The target was a DUF3489 domain-containing protein from Rhodobacterales: MTNTDIQTANGVSATKAVSPKTTRAAQLRQMLTRKSGATIAQIQLAFAWQPHTARAAISSLRKAGAVVERSDTPKGSVYRIVQEDVPQ

The starting binder was a nanobody of 120 residues: QVQLQESGGGLVQAGGSLRLSCAASGSDFILDGMGWYRQAPGKQRELVAHSTSDGYADYADSVKGRFTISRDNAKNTVYLQMNSLKPEDTAVYYCNAIRFDDGFNLYDYWGQGTQVTVSS

In silico complex, binder last:
């Protein structure tokens, strides 16, 4: 696997396995950590989920200990992981 | 293995009420979503209502104001109170549950279905 390189086809098909630690849970957390958060529609698109499935995924994050806020806007509900901005 | 057991279907006159129940067994964890789909003859299966473990409820537009979903997380059981039933509500109602593992792989579970028939 290469960094941001264009994947080379043909000739050599053996590539290093990418670590499986980049999970859907990690991807969802990253999406929700952004300042803008995400709507249910954005989560649906990113993961190919139905709306109730996207809401269930947020519920699962909360069970795992994430503090997820919902903000209602004219464009729909926006979900965002509330982070304490505490420098390490 | 998660198994879903439905109950509460039957025959009812238009304007009547039924209460469906679905209990999940074979799991020590709270399911992330539980709810109901229905399928009438010749039609595609459609969402009726679905509830997250933290209490958010989604409803199909056709049932809003008439149907209420609720759940008991301690029993992994979901209920559908169906009021003001209409002939077009006639269908097989399927319990559905979903779960995410730690990697957010999605698991779906389905009941066998229970017939609801609403007569004029």
């Amino acid at each position: 696997m290469t960094n941001t390189d264009i994947q080379t086809a043909n000739g050599v098909s053996a590539t290093k396995a990418v670590s499986p630690k980049t999970t859907r849970a990690a991807q969802l957390r990253q999406m929700l950590t952004r300042k803008s958060g995400a709507t249910i529609a954005q989560i649906q698109l990113a993961f190919a989920w139905q709306p109730h499935t996207a809401r269930a995924a947020i519920s699962s994050l909360r069970k795992a200990g994430a503090v997820v806020e919902r903000s209602d806007t004219p464009k729909g509900s926006v979900y965002r992981i509330v982070q304490e901005d505490v420098p390490q | 293995q998660v198994q879903l057991q439905e109950s509460g279907g039957g025959l009812v006159q238009a304007g009547g009420s039924l209460r469906l129940s679905c209990a999940a067994s074979g799991s020590d964890f709270i399911l992330d979503g539980m709810g109901w789909y229905r399928q009438a003859p010749g039609k595609q299966r459609e969402l009726v209502a679905h509830s997250t473990s933290d209490g958010y409820a989604d409803y199909a537009d056709s049932v809003k104001g008439r149907f209420t979903i609720s759940r008991d997380n301690a029993k992994n059981t979901v209920y559908l109170q169906m009021n003001s039933l209409k002939p077009e509500d006639t269908a097989v109602y399927y319990c559905n549950a979903i779960r995410f593992d730690d990697g957010f792989n999605l698991y779906d579970y389905w009941g066998q279905g229970t017939q609801v028939t609403v007569s004029s």

The site was largely helical, comprising the target's Thr23 to Leu28 and Trp49 to Lys63. The binder's CDR3 laid hydrophobic side chains against it, while Asp32 in CDR1 and Asp54 and Asp58 in CDR2 formed salt bridges with the target's Lys63, Arg62 and Arg55, respectively. Residues are numbered sequentially along each chain, without an antibody numbering scheme.

All structures and binding outcomes here were predicted by computer, and none was measured in an assay. Each round mutated the best design so far, called the parent sequence.

## Round 1: positions 98 and 103

The Ile98→Ser, Gly103→Glu mutant was predicted to bind far less avidly than the parent sequence, which was kept. Ile98 had rested against the target's Thr53 and Ala56, while Gly103 only grazed Thr23, Arg24 and Ala25. The mutant could not be placed reliably on the target. Losing a hydrophobic side chain, adding a charge or both may have been responsible.

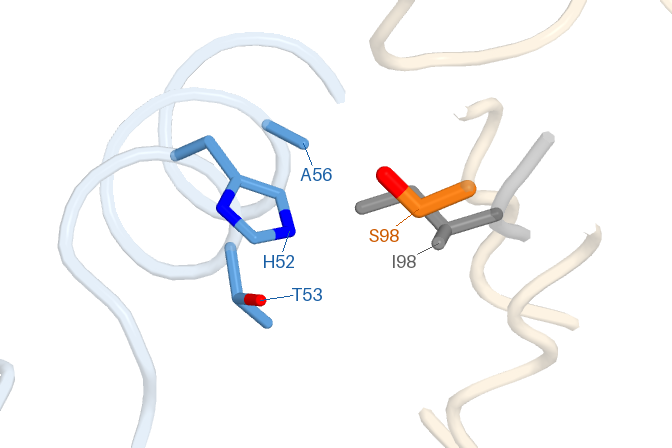
Ile98→Ser beside the target's His52, Thr53 and Ala56, with the old side chain gray, the new one orange and target residues blue. In every panel, a dashed line is a polar contact in that particular model; the text goes by what most predictions agree on, which may be fewer bonds.

## Round 2: positions 57, 104 and 106

In the Ala57→Thr, Phe104→Leu, Leu106→Glu variant, the modelled association was far weaker, and the parent sequence stood. The binder's Ala57 had made no steady contact, but Phe104 had spanned the target's Arg24, Ala25, Leu28, Ala57, Ser60 and Leu61, and Leu106 had met Thr53. No dependable complex emerged, so the loss could not be traced to any one mutation.

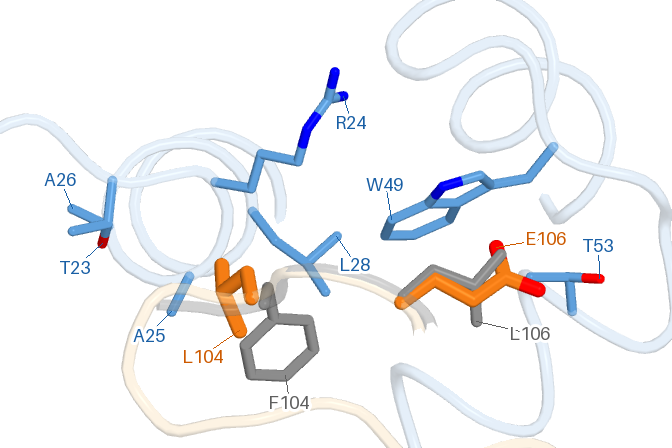
Phe104→Leu and Leu106→Glu laid onto the earlier pose, near the target's Arg24, Leu28, Trp49 and Thr53.

## Round 3: positions 103 and 104

Gly103→Leu with Phe104→Leu made the binder bind better in the prediction, and this variant became the parent sequence. Unlike the glycine, Leu103 lay against the target's Thr23 and formed a backbone-to-backbone hydrogen bond with Ala25. Leu104 kept the target's Arg24, Ala25 and Leu28 but no longer reached Ala57, Ser60 or Leu61, and the binder's Phe100 gained contact with the target's Thr53. The two leucines may together have seated CDR3 more snugly.

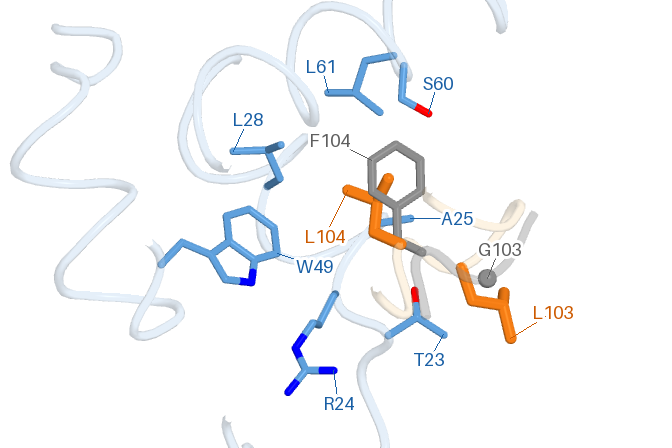
Gly103→Leu and Phe104→Leu near the target's Thr23, Arg24, Ala25 and Leu28, with the old binder laid onto the new pose.

## Round 4: positions 54, 58 and 103

Asp54→Glu, Asp58→Thr and Leu103→Val were predicted to render the binder far less potent, and were discarded. No trustworthy binding geometry was found. The mutations lengthened the partner of the target's Arg62, removed the charge facing Arg55 and shortened the side chain on Thr23. Salt bridges depend on both charge and reach, so the first two changes were plausible causes.

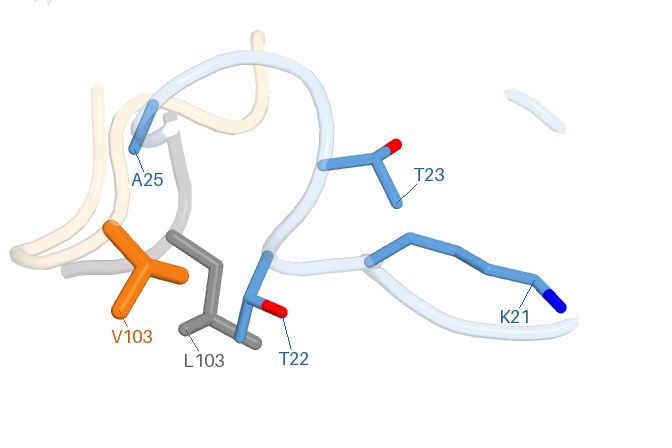
Leu103→Val beside the target's Lys21, Thr22, Thr23 and Ala25.

## Round 5: positions 102 and 103

Asp102→Val with Leu103→Phe left predicted binding about as it was, and the parent sequence was retained. Val102, like the aspartate, only brushed the target's Ala25. Phe103 still covered the target's Thr23, and its backbone hydrogen-bonded to Arg24 as well as Ala25. This edge of the site appeared to accept a ring about as readily as leucine.

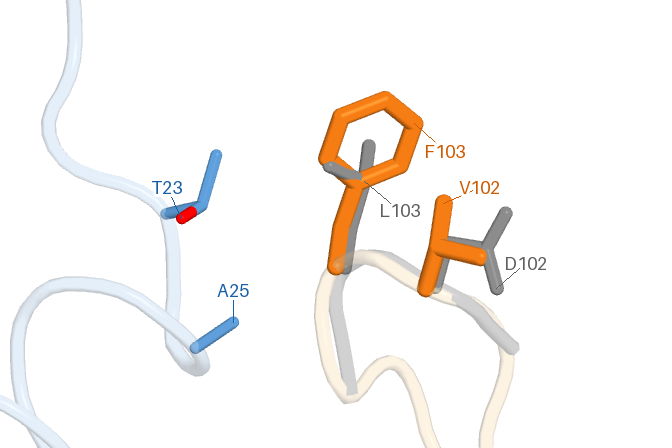
Asp102→Val and Leu103→Phe beside the target's Thr23 and Ala25.

## Round 6: positions 31 and 108

The Leu31→Pro, Asp108→Gln mutant was expected to bind more avidly and became the parent sequence. Neither original residue had touched the target steadily. Pro31 just reached the target's Lys63, and Gln108 stayed clear. The contacts did not explain the gain, although proline restricts the backbone and may have steadied CDR1.

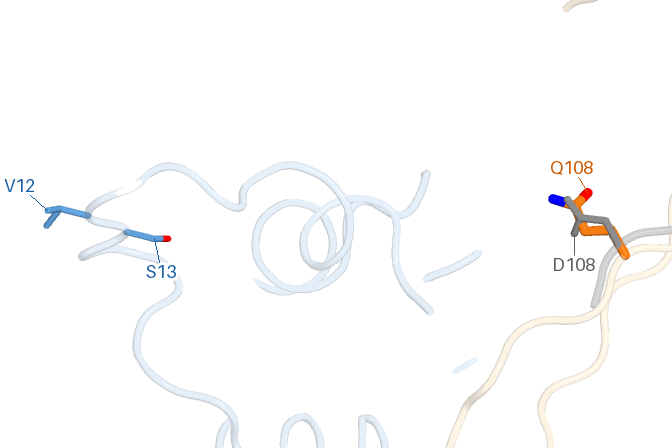
Asp108→Gln with the target's Val12 and Ser13.

## Round 7: positions 50 and 100

In the His50→Thr, Phe100→Leu variant, computed binding was far weaker, so neither mutation was kept. His50 had lain against the target's His52 and hydrogen-bonded to it, and Phe100 had covered the target's Trp49, Thr53, Ala56, Ala57 and Ser60. The variant found no convincing position. Small helical residues leave a shallow surface that suits a flat ring, and leucine may have filled it poorly, though the lost histidine could also have mattered.

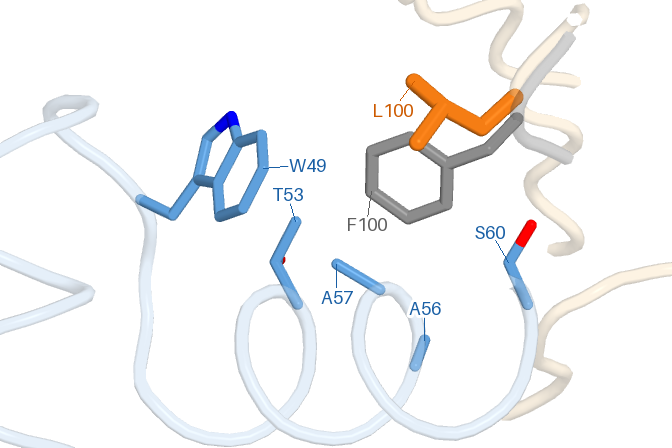
Phe100→Leu laid onto the earlier pose, against the target's Trp49, Thr53, Ala56, Ala57 and Ser60.

## Round 8: positions 56, 58 and 98

Tyr56→Phe, Asp58→Glu and Ile98→Thr made the modelled binding far worse, and the parent sequence stayed. Phe56 remained against the target's Arg55 but lacked the hydroxyl to hydrogen-bond to it. Glu58 kept the salt bridge to Arg55 while losing the aspartate's close fit against that residue and the target's His52. Thr98 left the target's Thr53 and scarcely met Ala56, and the binder's His50 lost its hydrogen bond. Even conservative mutations, taken together, seemed to loosen the fit.

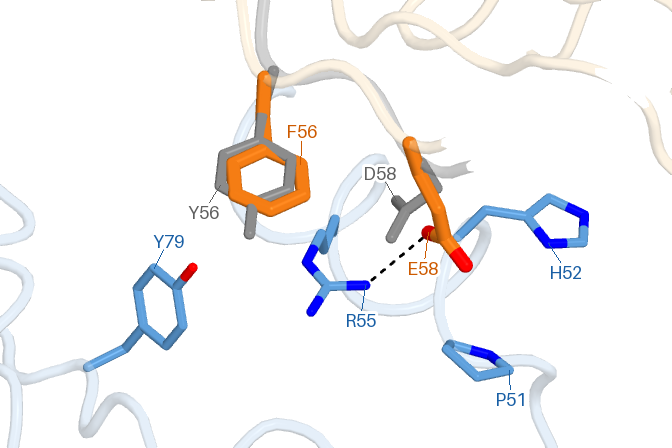
Tyr56→Phe and Asp58→Glu near the target's Pro51, His52, Arg55 and Tyr79.

## Round 9: positions 103 and 104

Leu103→Met with Leu104→Glu was predicted to render the binder far less potent, and the pair was dropped. The binder shifted on the target. Met103 only skimmed the target's Thr23 and Ala25, without the backbone hydrogen bond, and Glu104 kept Arg24 and Ala25 but lost Leu28. A carboxylate was probably ill suited to this partly hydrophobic patch, and it formed no compensating salt bridge with Arg24.

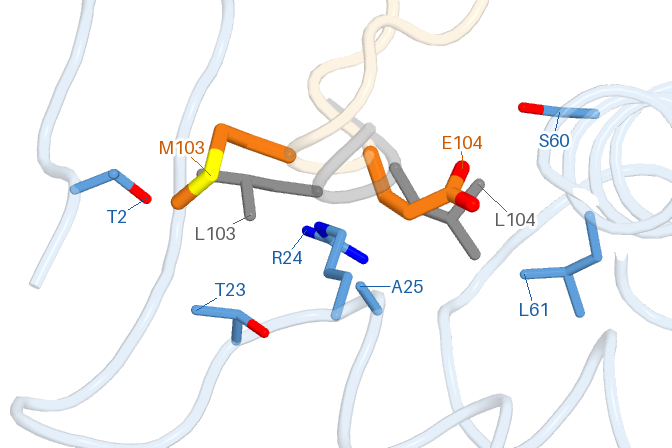
Leu103→Met and Leu104→Glu near the target's Thr23, Arg24 and Ala25, with the old binder laid onto the new pose.

## Round 10: positions 52 and 104

Thr52→Asp with Leu104→Phe weakened predicted binding, leaving the parent sequence in place. Phe104 regained the target's Ala57, Ser60 and Leu61, but the binder's Leu103 lost its backbone hydrogen bond. Asp52 gave up the threonine's contacts with the target's Arg55 and Ala56 and hydrogen-bonded to Ser59. The binder's Asp54 also bonded to that serine, while its Ser53 and Tyr56 lost their hydrogen bonds. The wider reach of the ring apparently did not offset these rearrangements.

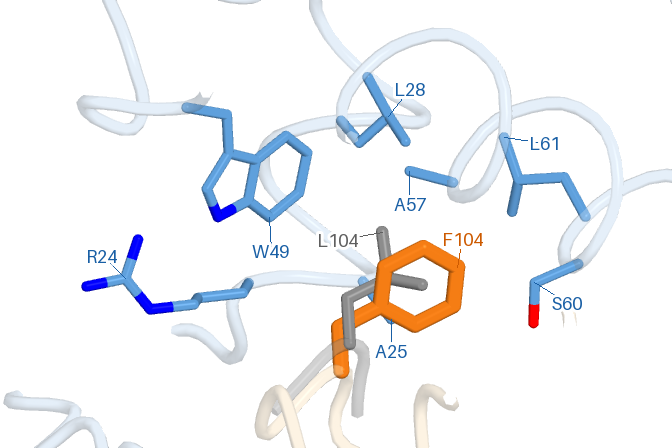
Leu104→Phe among the target's Arg24, Ala25, Leu28, Ala57, Ser60 and Leu61, with the old binder laid onto the new pose.

## Round 11: positions 33, 52 and 58

The Gly33→Ala, Thr52→Asp, Asp58→Glu mutant was expected to bind less avidly and was set aside. Ala33 met the target's Ala56 more fully than glycine had, but Asp52 made only glancing contact with Arg55 and Ser59, and Glu58 again kept just the salt bridge. The binder's His50 and Ser53 lost hydrogen bonds, and Ile98 left the target's Thr53. Both variants with Asp52 had now lost the Ser53 bond, suggesting that this carboxylate disturbed its neighbor.

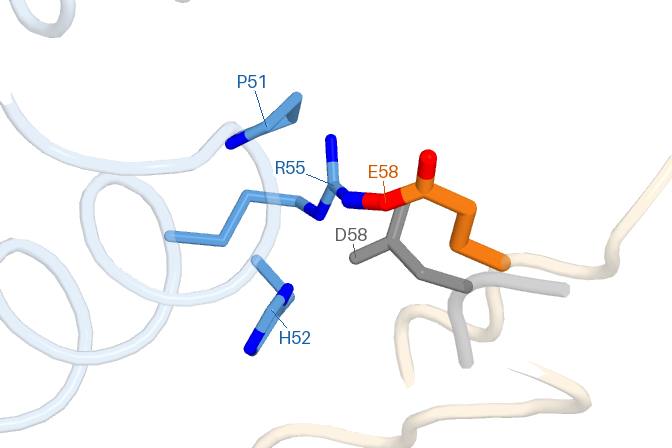
Asp58→Glu beside the target's Pro51, His52 and Arg55.

## Round 12: positions 56 and 58

In the Tyr56→Glu, Asp58→Gln variant, the predicted interaction was weaker, and the parent sequence was kept. Glu56 formed salt bridges with the target's Arg55, Arg62 and Arg70 and hydrogen-bonded to Tyr79. Gln58 traded its salt bridge for hydrogen bonds to the target's Arg55 and the backbone of His52. These new contacts did not account for the loss. Exposed ion pairs compete with water, however, and may have been worth less than the tyrosine ring and aspartate they replaced.

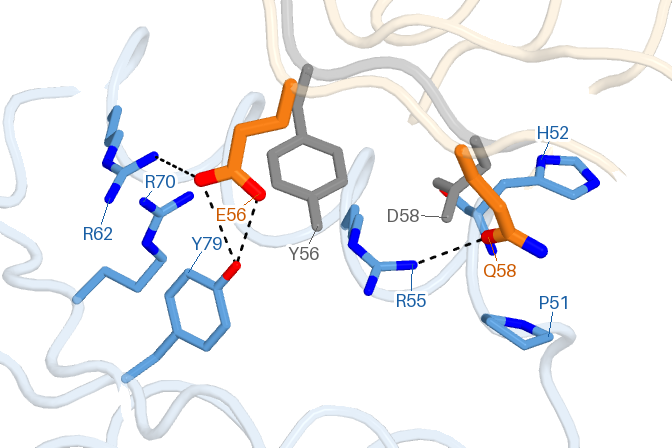
Tyr56→Glu and Asp58→Gln among the target's His52, Arg55, Arg62, Arg70 and Tyr79.

## Round 13: positions 99, 103 and 108

Arg99→Gln, Leu103→Gly and Gln108→Asp made the computed binding worse and were not carried forward. Gln99 came lightly against the target's Lys63, which the arginine had not, and position 108 remained out of contact. Gly103 kept the backbone hydrogen bond to the target's Ala25 but had no side chain to cover Thr23, and the binder's Tyr56 lost its hydrogen bond. Uncovering Thr23 was a plausible cause, though it was not tested alone.

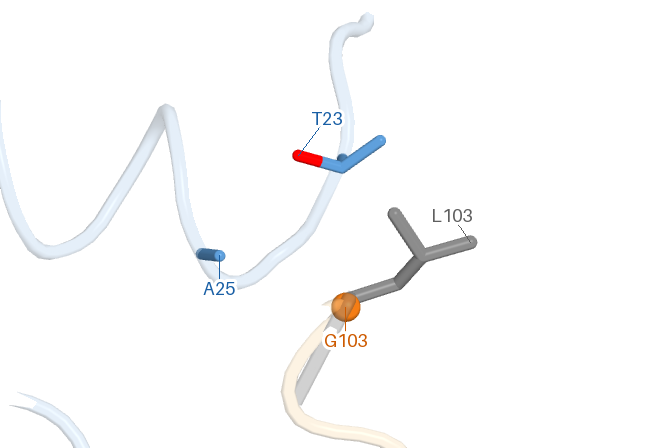
Leu103→Gly beside the target's Thr23 and Ala25.

## Round 14: positions 58, 98 and 100

Asp58→Trp, Ile98→His and Phe100→Trp were predicted to render the binder far less potent, so the parent sequence stood. The complex could not be modelled with any certainty. The mutations removed the charge paired with the target's Arg55 and placed larger side chains over the helix bearing Thr53 and Ala56, where there may have been too little room.

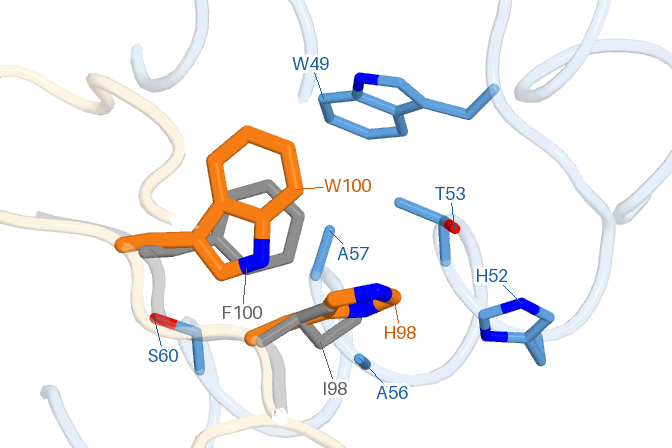
Ile98→His and Phe100→Trp laid onto the earlier pose, near the target's Trp49, Thr53, Ala56 and Ser60.

## Round 15: positions 31, 32 and 98

Pro31→Arg, Asp32→Glu and Ile98→Val greatly weakened modelled binding and were rejected. Arg31 made no steady contact. Glu32 lay against the target's Ala56, abandoning Ser60 and the salt bridge to Lys63, and the binder's Ile30 lost its backbone hydrogen bond to that lysine. The shorter Val98 only grazed the target's His52 and Ala56, and the binder's Tyr56 and Asp58 loosened their hold on Arg55. Releasing Lys63 probably contributed to the decline.

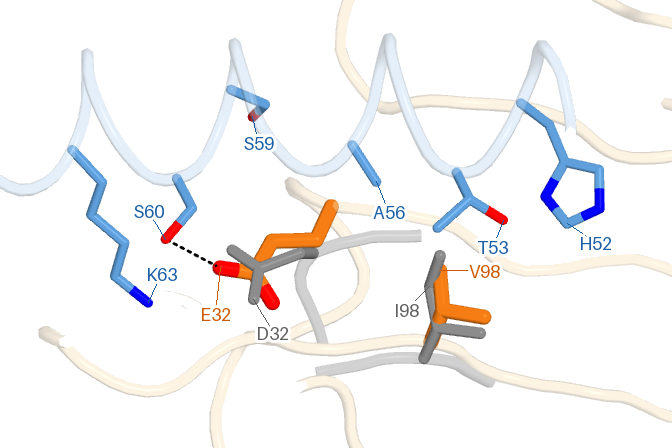
Asp32→Glu and Ile98→Val near the target's Thr53, Ala56, Ser60 and Lys63.

## Round 16: positions 57, 99 and 106

The Ala57→Pro, Arg99→Gln, Leu106→Glu mutant was expected to bind more avidly and became the parent sequence. Binder position 57 stayed out of contact, Gln99 brushed the target's Lys63, and Glu106 only skimmed Trp49 and Thr53, where leucine had rested on Thr53. The binder's Asp32 gained the target's Ala56 as Ile98 lost it, and His50 and Tyr56 lost their hydrogen bonds.

The contacts offered little explanation. Proline may have stiffened CDR2, or a more negative binder may have suited this basic site. Gln99 and Glu106 had each appeared in a poorer variant, showing how companion mutations can obscure a residue's effect.

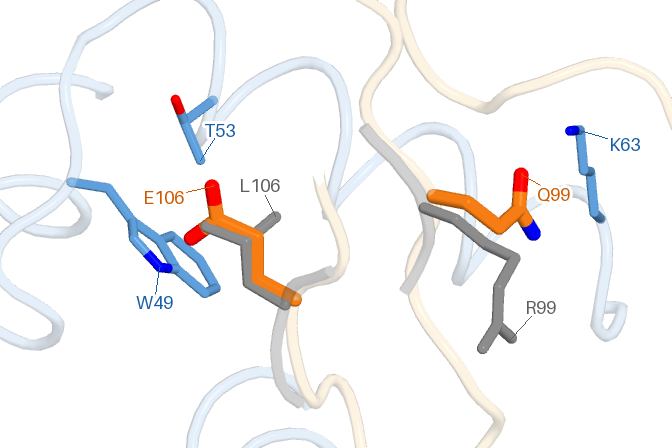
Arg99→Gln and Leu106→Glu near the target's Trp49, Thr53 and Lys63.

## Round 17: positions 52 and 54

In the Thr52→Gln, Asp54→Trp variant, predicted binding was far weaker, and the parent sequence remained. Thr52 had sat against the target's Arg55, and Asp54 had paired with Arg62. No credible complex was obtained. Both replacements were bulkier and tryptophan could not form the salt bridge, so crowding and lost charge were both possible causes.

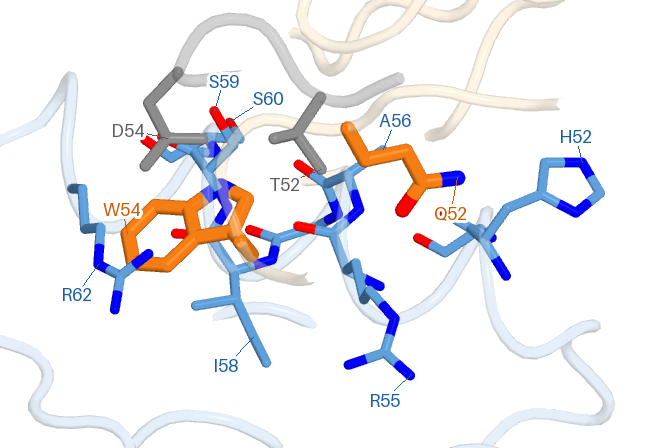
Thr52→Gln and Asp54→Trp laid onto the earlier pose, near the target's Arg55, Ala56, Ser59 and Arg62.

## Round 18: positions 52, 54 and 103

Thr52→Val, Asp54→Thr and Leu103→Trp made the computed binding far worse and were not adopted. The binder's placement was again unresolved. Val52 kept the shape of threonine without its hydroxyl, Thr54 had no charge for the target's Arg62, and Trp103 added bulk where leucine had met Thr23. Every variant replacing Asp54 had lost a defined position, which suggested a need for this short acid, although it was never mutated alone.

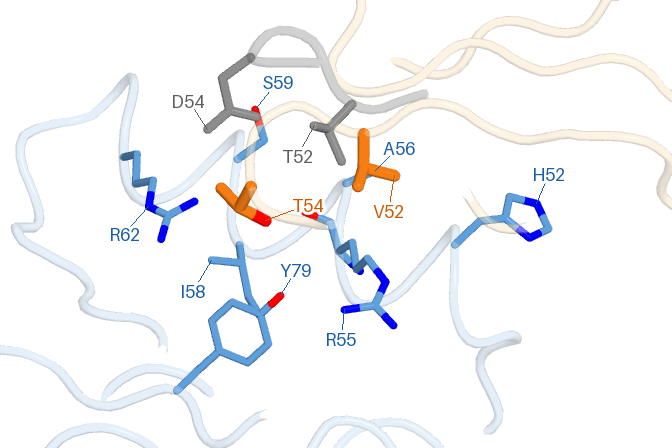
Thr52→Val and Asp54→Thr laid onto the earlier pose, near the target's Arg55, Ala56, Ser59 and Arg62.

## The final design

The best design came from round 16: QVQLQESGGGLVQAGGSLRLSCAASGSDFIPDGMGWYRQAPGKQRELVAHSTSDGYPDYADSVKGRFTISRDNAKNTVYLQMNSLKPEDTAVYYCNAIQFDDLLNEYQYWGQGTQVTVSS

It carried Leu31→Pro, Ala57→Pro, Arg99→Gln, Gly103→Leu, Phe104→Leu, Leu106→Glu and Asp108→Gln. It was predicted to bind far better than the starting nanobody, with a confidently modelled interface.

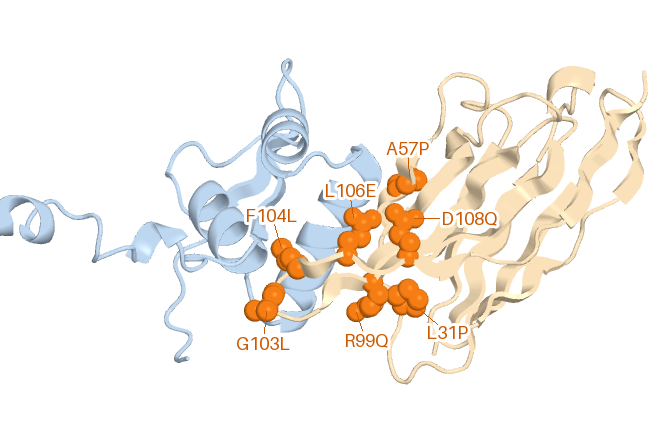
The final complex, with the target pale blue, the binder pale orange and side chains that differ from the start as orange spheres.

## What the target asked of a binder

Because mutations always came in groups, the preferences at single positions were inferences. The predictions favored short acids at binder positions 32, 54 and 58, paired with the target's Lys63, Arg62 and Arg55. Around these, the binder's Thr52 and Tyr56 lay against the target's Arg55, its Ser53 hydrogen-bonded to Ser59, and its Tyr37, Leu47 and His50 surrounded the target's His52.

In CDR3, the predictions favored Ile98 against the target's Thr53 and Phe100 over Trp49, Ala56, Ala57 and Ser60. They also favored leucine or phenylalanine at binder position 103, covering the target's Thr23 with the backbone bonded to Arg24 and Ala25, and leucine at 104 reaching the target's Leu28. Prolines at binder positions 31 and 57 and less hydrophobic residues at the periphery accompanied gains that the contacts did not explain.

The predictions disfavored variants that lengthened or neutralized the three aspartates, replaced Thr52 or Ile98, resized Phe100 or put a charge at position 104. Additional salt bridges or a broader contact patch did not by themselves ensure better predicted binding.